# Substitutions in a nanobody against a Sulfurihydrogenibium SCP2 domain

A phenylalanine near the end of the target chain was the only aromatic residue in the binding site, a largely helical surface that mixed aliphatic side chains with arginines and glutamates. The target was an SCP2 domain-containing protein from Sulfurihydrogenibium, and the binder was a 125-residue nanobody. All structures and binding effects described here were computed, not measured.

Target sequence: MNQELHEIKSLIERINQEHISYLEGLNSKVLLEIHLKDGSSVFVEISKHGLKTVKPDLKKTIQNQVILSFKDLKKLIDNPSNILRFLTTGRVKVKGNIREIFEILENL

Starting nanobody: EVQLVESGGGLVQPGGSLRLSCAASGVSENPLGVGWFRQAPGKGREFVATHLRINNKDRTNYADSVKGRFTISRDNAGNSVYLQMNSLRAEDTAVYYCLFLDDEGPSSPELKMYWGQGTQVTVSS

Co-folded model of the target and the binder:
């Protein structure tokens, strides 16, 4: 079983448990595209219904997207101040309304 | 049209101080982020300091080599950014570039990064 996939599922469960009241108040969605070491990707939707893994075809319907490796996701959770440096060096890519994206992510 | 103009560079002795300024026009009233990068001859552009302000939440980050000596700041309107450089060393010699990070709203899905032309800082005896 892929260790990073297990870690992502655990992270999703923890965030849902800790932030359900905040998530229920959301008016927008964010799609996380998380690249794994084995070359595969996991897509996670963040919405008023919580975080869940979803199919890649939602890239066509969800405007707000964040694209990064799981390694870099863990670094940003540990130290969010790195976000501007990661954006300027191409380690994180963002599409859509960046103010909505950061508002959602900074409160999780 | 966004325009960024750096100033405040120059020649200074080791241990001295300089204050860099970057004046921006054409940016929004509340740009997402500002920063300073530097480039020494023959090297790539190096991160120095960043300040990110999104939805009234501030994040400041410094390169380890300048932490405790350099301070980034911005005015209340967000049109100018500053870098106070104290205890300067020869290895701080570089061209310093300011960066503004901004968005153009929902019609532009891309994050916009604007770079200045650079100001030379030389630390030499």
């Amino acid at each position: 079983m892929n260790q990073e996939l297990h870690e992502i599922k655990s992270l999703i469960e923890r965030i849902n448990q800790e932030h359900i009241s905040y998530l229920e108040g959301l008016n927008s969605k964010v799609l996380l595209e998380i690249h794994l070491k084995d070359g595969s990707s996991v897509f996670v939707e963040i919405s008023k219904h919580g975080l869940k893994t979803v199919k890649p075809d939602l890239k066509k319907t969800i405007q707000n997207q964040v694209i990064l490796s799981f390694k870099d996701l863990k670094k940003l959770i540990d130290n969010p101040s790195n976000i501007l440096r990661f954006l300027t060096t191409g380690r994180v890519k963002v599409k859509g309304n960046i103010r909505e994206i950061f508002e959602i992510l900074e409160n999780l | 049209e966004v325009q960024l103009v750096e100033s405040g560079g120059g020649l200074v002795q080791p241990g001295g101080s300089l204050r860099l300024s970057c004046a921006a026009s054409g940016v929004s009233e509340n740009p997402l982020g500002v920063g300073w990068f530097r480039q020494a001859p023959g090297k790539g552009r190096e991160f120095v300091a960043t300040h990110l302000r999104i939805n009234n939440k501030d994040r400041t980050n410094y390169a380890d080599s300048v932490k405790g000596r350099f301070t980034i700041s911005r005015d209340n309107a967000g049109n100018s950014v500053y870098l106070q450089m104290n205890s300067l060393r020869a290895e701080d010699t570089a061209v310093y570039y300011c960066l503004f990070l901004d968005d153009e709203g929902p019609s532009s899905p891309e994050l916009k990064m604007y770079w200045g032309q650079g100001t030379q800082v030389t630390v030499s005896s």

Numbering runs sequentially along each chain and follows no antibody scheme. Every substitution was made in the binder, and each candidate was built on and compared with the working design, the best one up to that point.

In the starting model, binder L52 and I54 of CDR2 lay against that phenylalanine, target F102. Binder T50 and L101 met target L84, while binder L111 and M113 of CDR3 covered target L87. Binder D103 formed a salt bridge with target R99.

## R59L

Predicted binding was improved by R59L in CDR2. The arginine had rested against target S81, and the leucine reached target P80 as well. A compact hydrophobic side chain probably suited the proline ring better than a long, charged one. Binder L99 also gained contact with target T88, and this candidate became the working design.

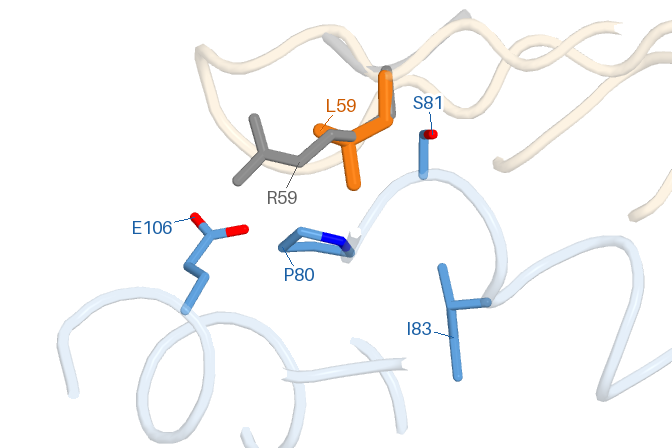
R59L near target P80, S81, I83 and E106, with the old side chain in gray, the new one in orange and target residues in blue. Only one of the repeated predictions is pictured each time, with dashes for its possible hydrogen bonds; the description keeps to bonds found in a majority of the models.

## L32V

L32V in CDR1 left predicted binding unchanged. The leucine had packed against target I98 and R99, which the shorter valine only grazed. Binder I54 picked up contact with target I98, possibly making up the difference. The working design kept its leucine.

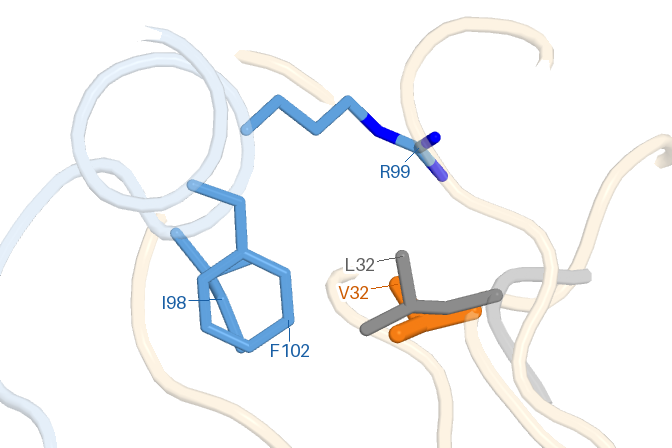
L32V beside target I98, R99 and F102.

## I54V, L59R and D103V

Together, I54V, L59R and D103V were disfavored by the calculation. Binder V54 stayed on target F102 but exchanged target R99 for E103. The restored R59 left target P80 and S81 for a salt bridge with target E106, from which binder K57 withdrew. In CDR3, V103 still touched target I98 but could not keep the aspartate's salt bridge to R99.

Undoing the earlier leucine and removing that charge pair were both plausible costs, though their shares could not be separated. The set was dropped.

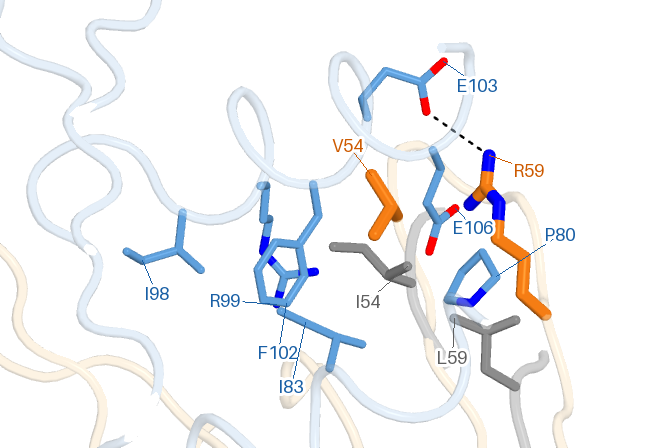
I54V and L59R with target P80, I83, I98, R99, F102, E103 and E106.

## S108V

The calculation was indifferent to S108V in CDR3. Neither serine nor valine made lasting contact with the target, so the added hydrophobic surface had no evident partner. Binder L59 gained contact with target F102, but the substitution was not retained.

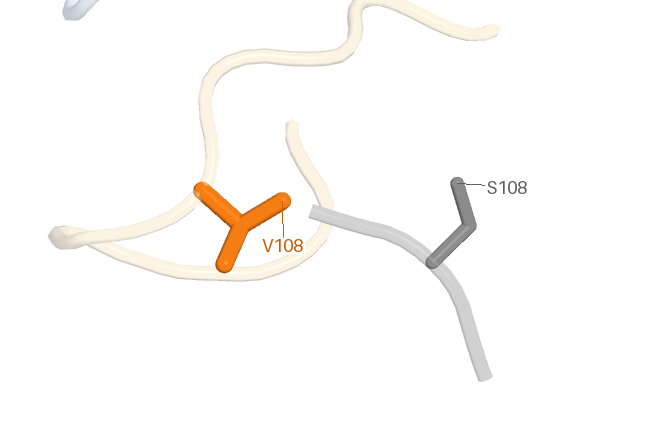
S108V with the old binder overlaid on the new pose and no target residue near enough to draw.

## E104I

E104I in CDR3 brought neither a predicted gain nor a predicted loss. The glutamate had formed a salt bridge with target R99, whereas the isoleucine had no stable contact. That bridge appeared dispensable, perhaps because binder D103 could also pair with the arginine. The glutamate stayed.

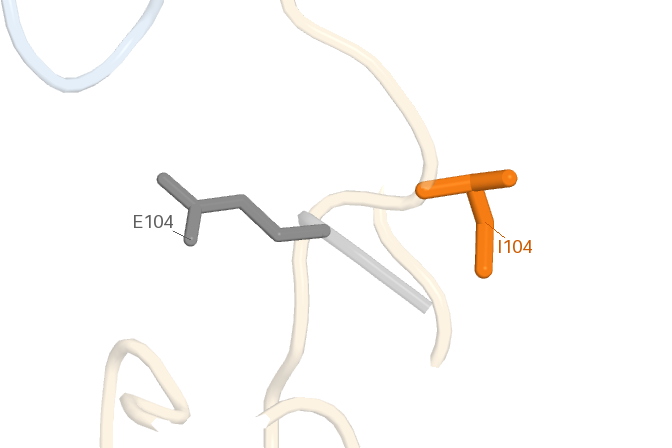
E104I with the old binder overlaid on the new pose and no target residue within drawing range.

## N55D

N55D in CDR2 was predicted to destabilize the complex. The neutral asparagine had sat at the margin of target R99, E103 and E106. Aspartate, although almost the same shape, put a negative charge close to target E103, making repulsion the likely cause. Binder I54 also lost contact with target R99, and the candidate was set aside.

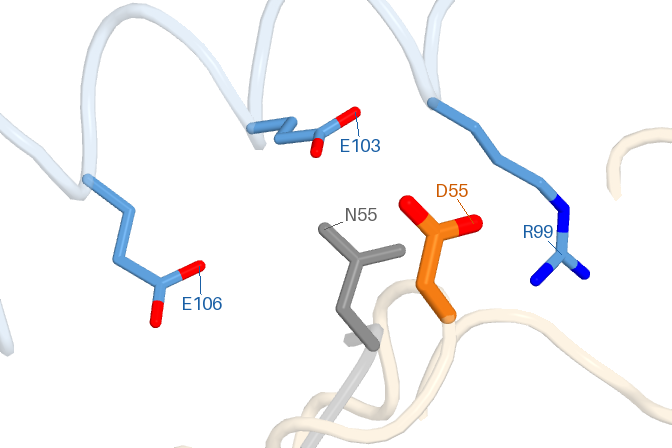
N55D among target R99, E103 and E106.

## N30D

With N30D in CDR1, predicted binding was essentially unchanged. The backbone hydrogen bond to target R99 persisted, and the aspartate added a salt bridge to the same residue. Exposed ion pairs often barely repay the cost of shedding water, which may have been the case here. N30D was not adopted.

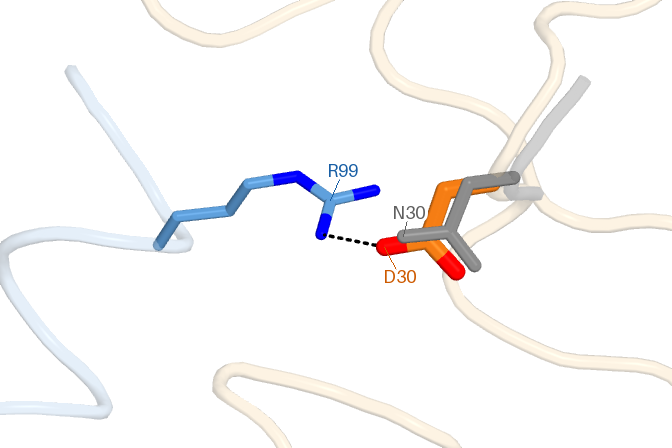
N30D next to target R99.

## M113N

M113N in CDR3 was expected to leave affinity about the same. Methionine had covered target L87 and T88. Asparagine gave up L87 but stayed against T88 and hydrogen-bonded to its backbone, while binder L101 came into contact with L87. The exchanges seemed to balance, and methionine was kept.

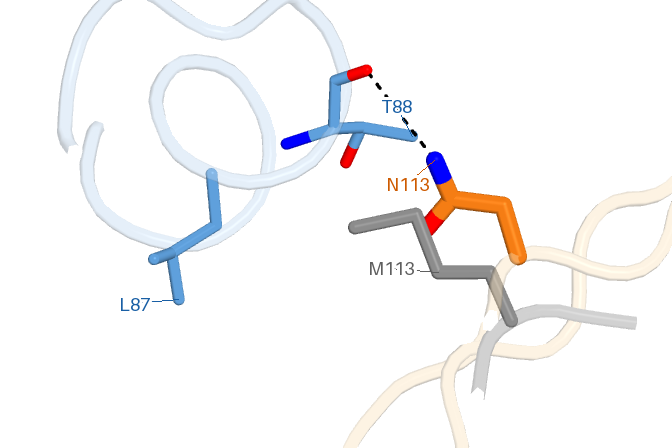
M113N alongside target L87 and T88.

## G33R

G33R in CDR1 produced a large predicted loss. The glycine had only brushed target L84, and with arginine the complex could not be modelled with confidence. There may have been no room for a long, charged side chain beside this hydrophobic surface, but the uncertain structure could not confirm it. Glycine remained.

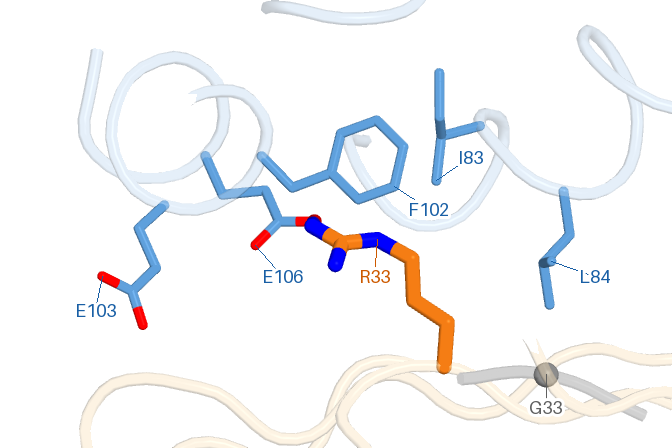
G33R with target I83, L84, F102, E103 and E106.

## L52Y

L52Y in CDR2 was expected to enhance affinity. Leucine had touched only target F102, whereas tyrosine spread across target I83, L84, F102 and E106 and hydrogen-bonded to E106. The broad ring probably filled the hydrophobic patch more fully, with its hydroxyl accommodated at the polar rim.

Nearby, binder L32 gained target L84 and F102, while binder L101 lost L84 and binder I54 shifted from target R99 to E106. Y52 joined L59 in the working design.

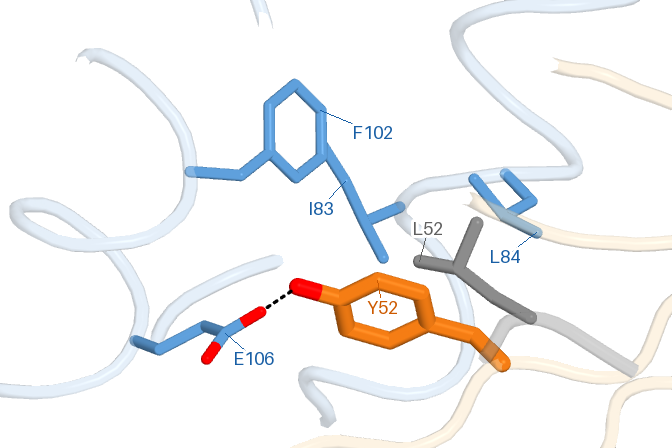
L52Y against target I83, L84, F102 and E106.

## T50Y, P109D and E110W

The combination of T50Y, P109D and E110W was strongly disfavored by the calculation. Binder T50 in CDR2 had packed against target L84. In CDR3, P109 had touched target N97 and made a main-chain hydrogen bond with target I98, while E110 had skimmed target G96 and I98.

No reliable arrangement emerged for the new complex. Crowding by tyrosine at position 50 was one possibility, but the tryptophan or aspartate could also have contributed. None was carried forward.

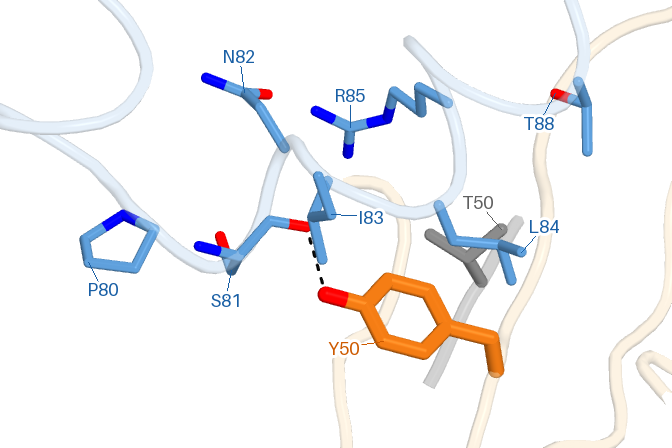
T50Y with target P80, S81, N82, I83, L84, R85 and T88.

## Y52L, P109G and K112V

Predicted binding was reduced by Y52L, P109G and K112V together. Back at leucine, binder position 52 retained only target F102, giving up I83, L84 and E106. Binder G109 kept the main-chain bond to target I98 but lost N97, and position 112 had no persistent contact as either lysine or valine. Binder T60 and N61 also lost hydrogen bonds to target S81.

The result fitted the earlier benefit of tyrosine, although it did not isolate that effect. The working design stood.

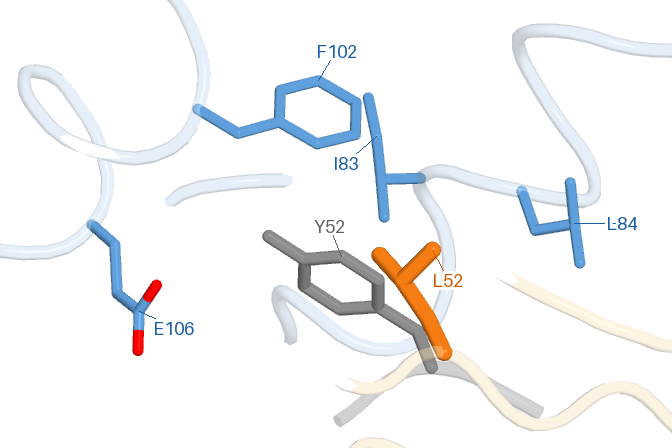
Y52L beside target I83, L84, F102 and E106.

## P109S

P109S made no appreciable difference to predicted binding. Serine lay against target G96, in place of the proline's contact with target N97 and main-chain bond to I98. Binder Y52 traded its hydrogen bond to target E106 for one to the backbone of P80. The interface seemed able to absorb these shifts, and proline was retained.

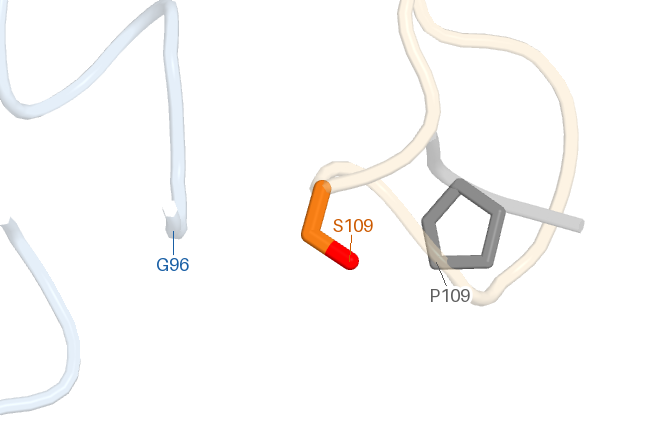
P109S near target G96, with the old binder overlaid on the new pose.

## N55L, P109K and L111V

A predicted loss followed N55L, P109K and L111V. Binder N55 had by then been hydrogen-bonded to the backbone of target E106, and leucine could offer only packing against E103 and E106. Binder K109 made its main-chain bond to target G96 instead of I98, while the smaller V111 still met I98. Hydrogen bonds from binder T60 to target S81 and binder N61 to target R85 disappeared.

A nonpolar side chain beside the glutamates may have been costly, but no single substitution could be blamed. All were discarded.

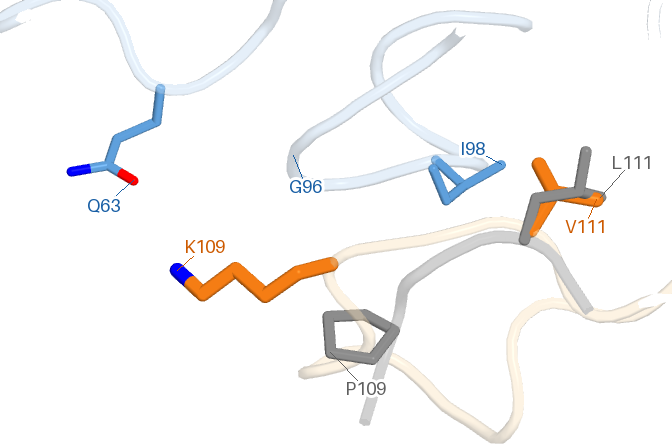
P109K and L111V with target Q63, G96 and I98.

## T50D

T50D alone was predicted to destabilize the complex severely. Aspartate lay against target L84 just as threonine had, so the likely penalty came from burying a charge against a leucine. Hydrogen bonds from binder Y52 to target E106 and binder T60 to target S81 were also lost. Threonine stayed in the working design.

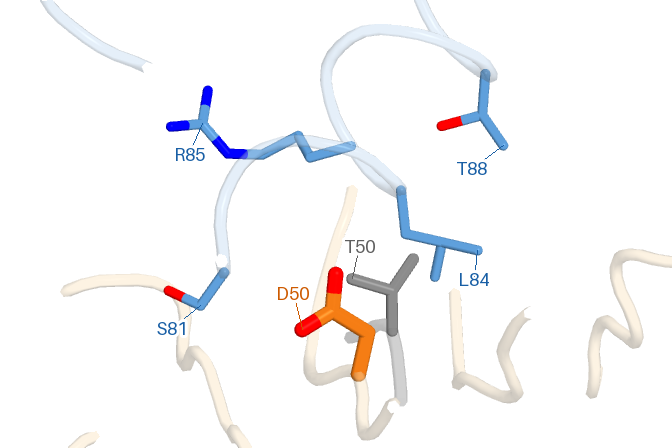
T50D among target S81, L84, R85 and T88.

## S107P

Predicted binding held level with S107P in CDR3. Neither residue engaged the target consistently. Elsewhere, binder K57 gained a salt bridge with target E106 as binder Y52 lost its hydrogen bond there. Any stiffening of the loop by proline gave no evident benefit, and this candidate was not taken forward.

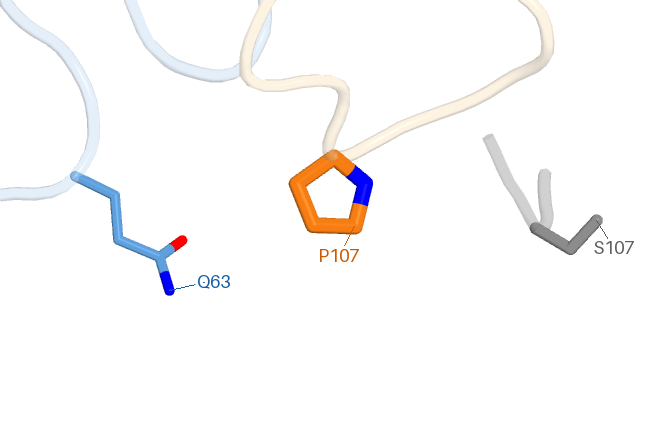
S107P near target Q63, with the old binder overlaid on the new pose.

## V34I

The calculation neither favored nor disfavored V34I in CDR1. Valine and isoleucine both made only glancing contact with target L84, suggesting that the extra carbon filled no useful space. Binder L111 gained target V94 while binder L32 lost target L84. Valine was kept.

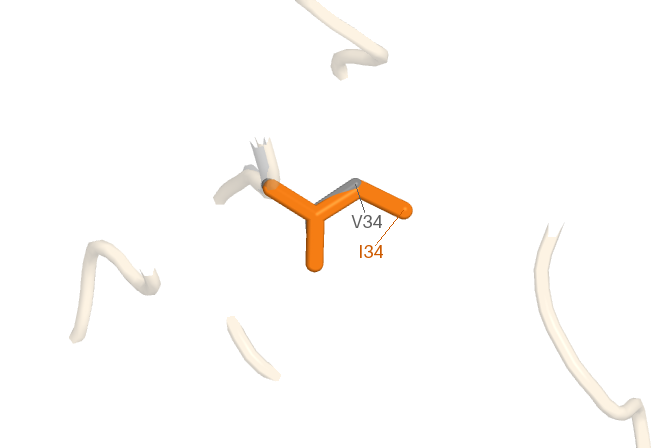
V34I, with no target residue close enough to be shown.

## I54V, S107P and L111I

I54V, S107P and L111I together gave a predicted gain. Binder I54 had touched target E106, and the smaller valine lay against F102 and E103 as well. Binder I111 kept the leucine's contact with target I98 and added L87, while P107 stayed clear of the target. Binder Y52 gained contact with target S81 and switched its hydrogen bond from E106 to the backbone of P80.

A closer fit at positions 54 and 111 was a reasonable inference, since S107P alone had been neutral. Neither was tested singly, however, and I54V had also appeared in a disfavored set. This candidate became the working design.

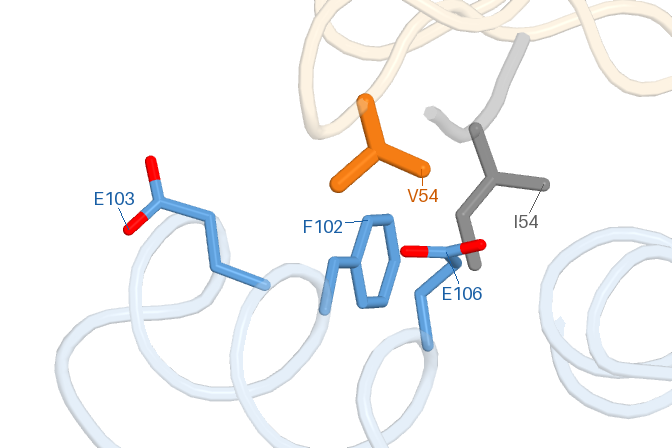
I54V against target F102, E103 and E106.

## The final design

The best design overall carried L52Y, I54V, R59L, S107P and L111I. Its predicted binding was far better than that of the starting nanobody, and its interface was modelled with confidence.

Final nanobody: EVQLVESGGGLVQPGGSLRLSCAASGVSENPLGVGWFRQAPGKGREFVATHYRVNNKDLTNYADSVKGRFTISRDNAGNSVYLQMNSLRAEDTAVYYCLFLDDEGPPSPEIKMYWGQGTQVTVSS

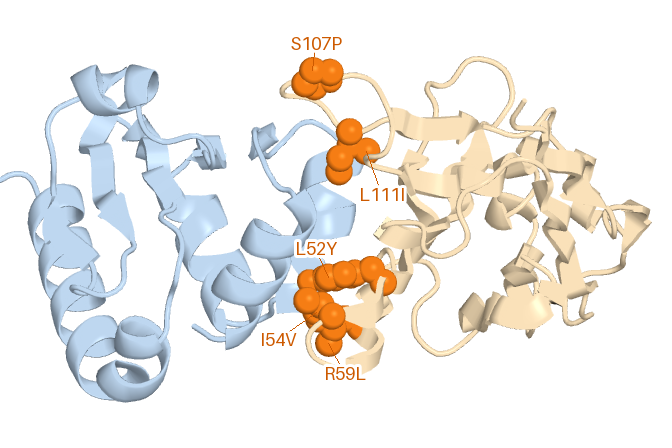
The final complex, with the target in pale blue, the binder in pale orange and side chains that differ from the start as orange spheres.

## What the predictions favored at this site

The predictions chiefly favored hydrophobic coverage by CDR2: tyrosine at binder position 52 over target I83, L84 and F102, and leucine at 59 against target P80 and S81. Valine at 54 beside target F102 and isoleucine at 111 over target L87 and I98 were supported only in combination. The framework completed the modelled interface, with binder F37 on target T88 and T89, binder F47 on target R85, and binder residues 60 to 62 hydrogen-bonding along target S81, N82 and R85.

Near target L84, the calculation preferred small, uncharged residues, namely glycine at binder position 33 and threonine at 50. Charge at either brought a large predicted loss. Beside target E103 and E106, neutral, polar asparagine was preferred at binder position 55, where aspartate was one to avoid. Binder D103 kept its salt bridge to target R99 and was never replaced on its own, but adding a bridge from position 30 or removing the one from 104 made little predicted difference. Single substitutions at binder positions 107 to 109 were likewise tolerated without predicted benefit.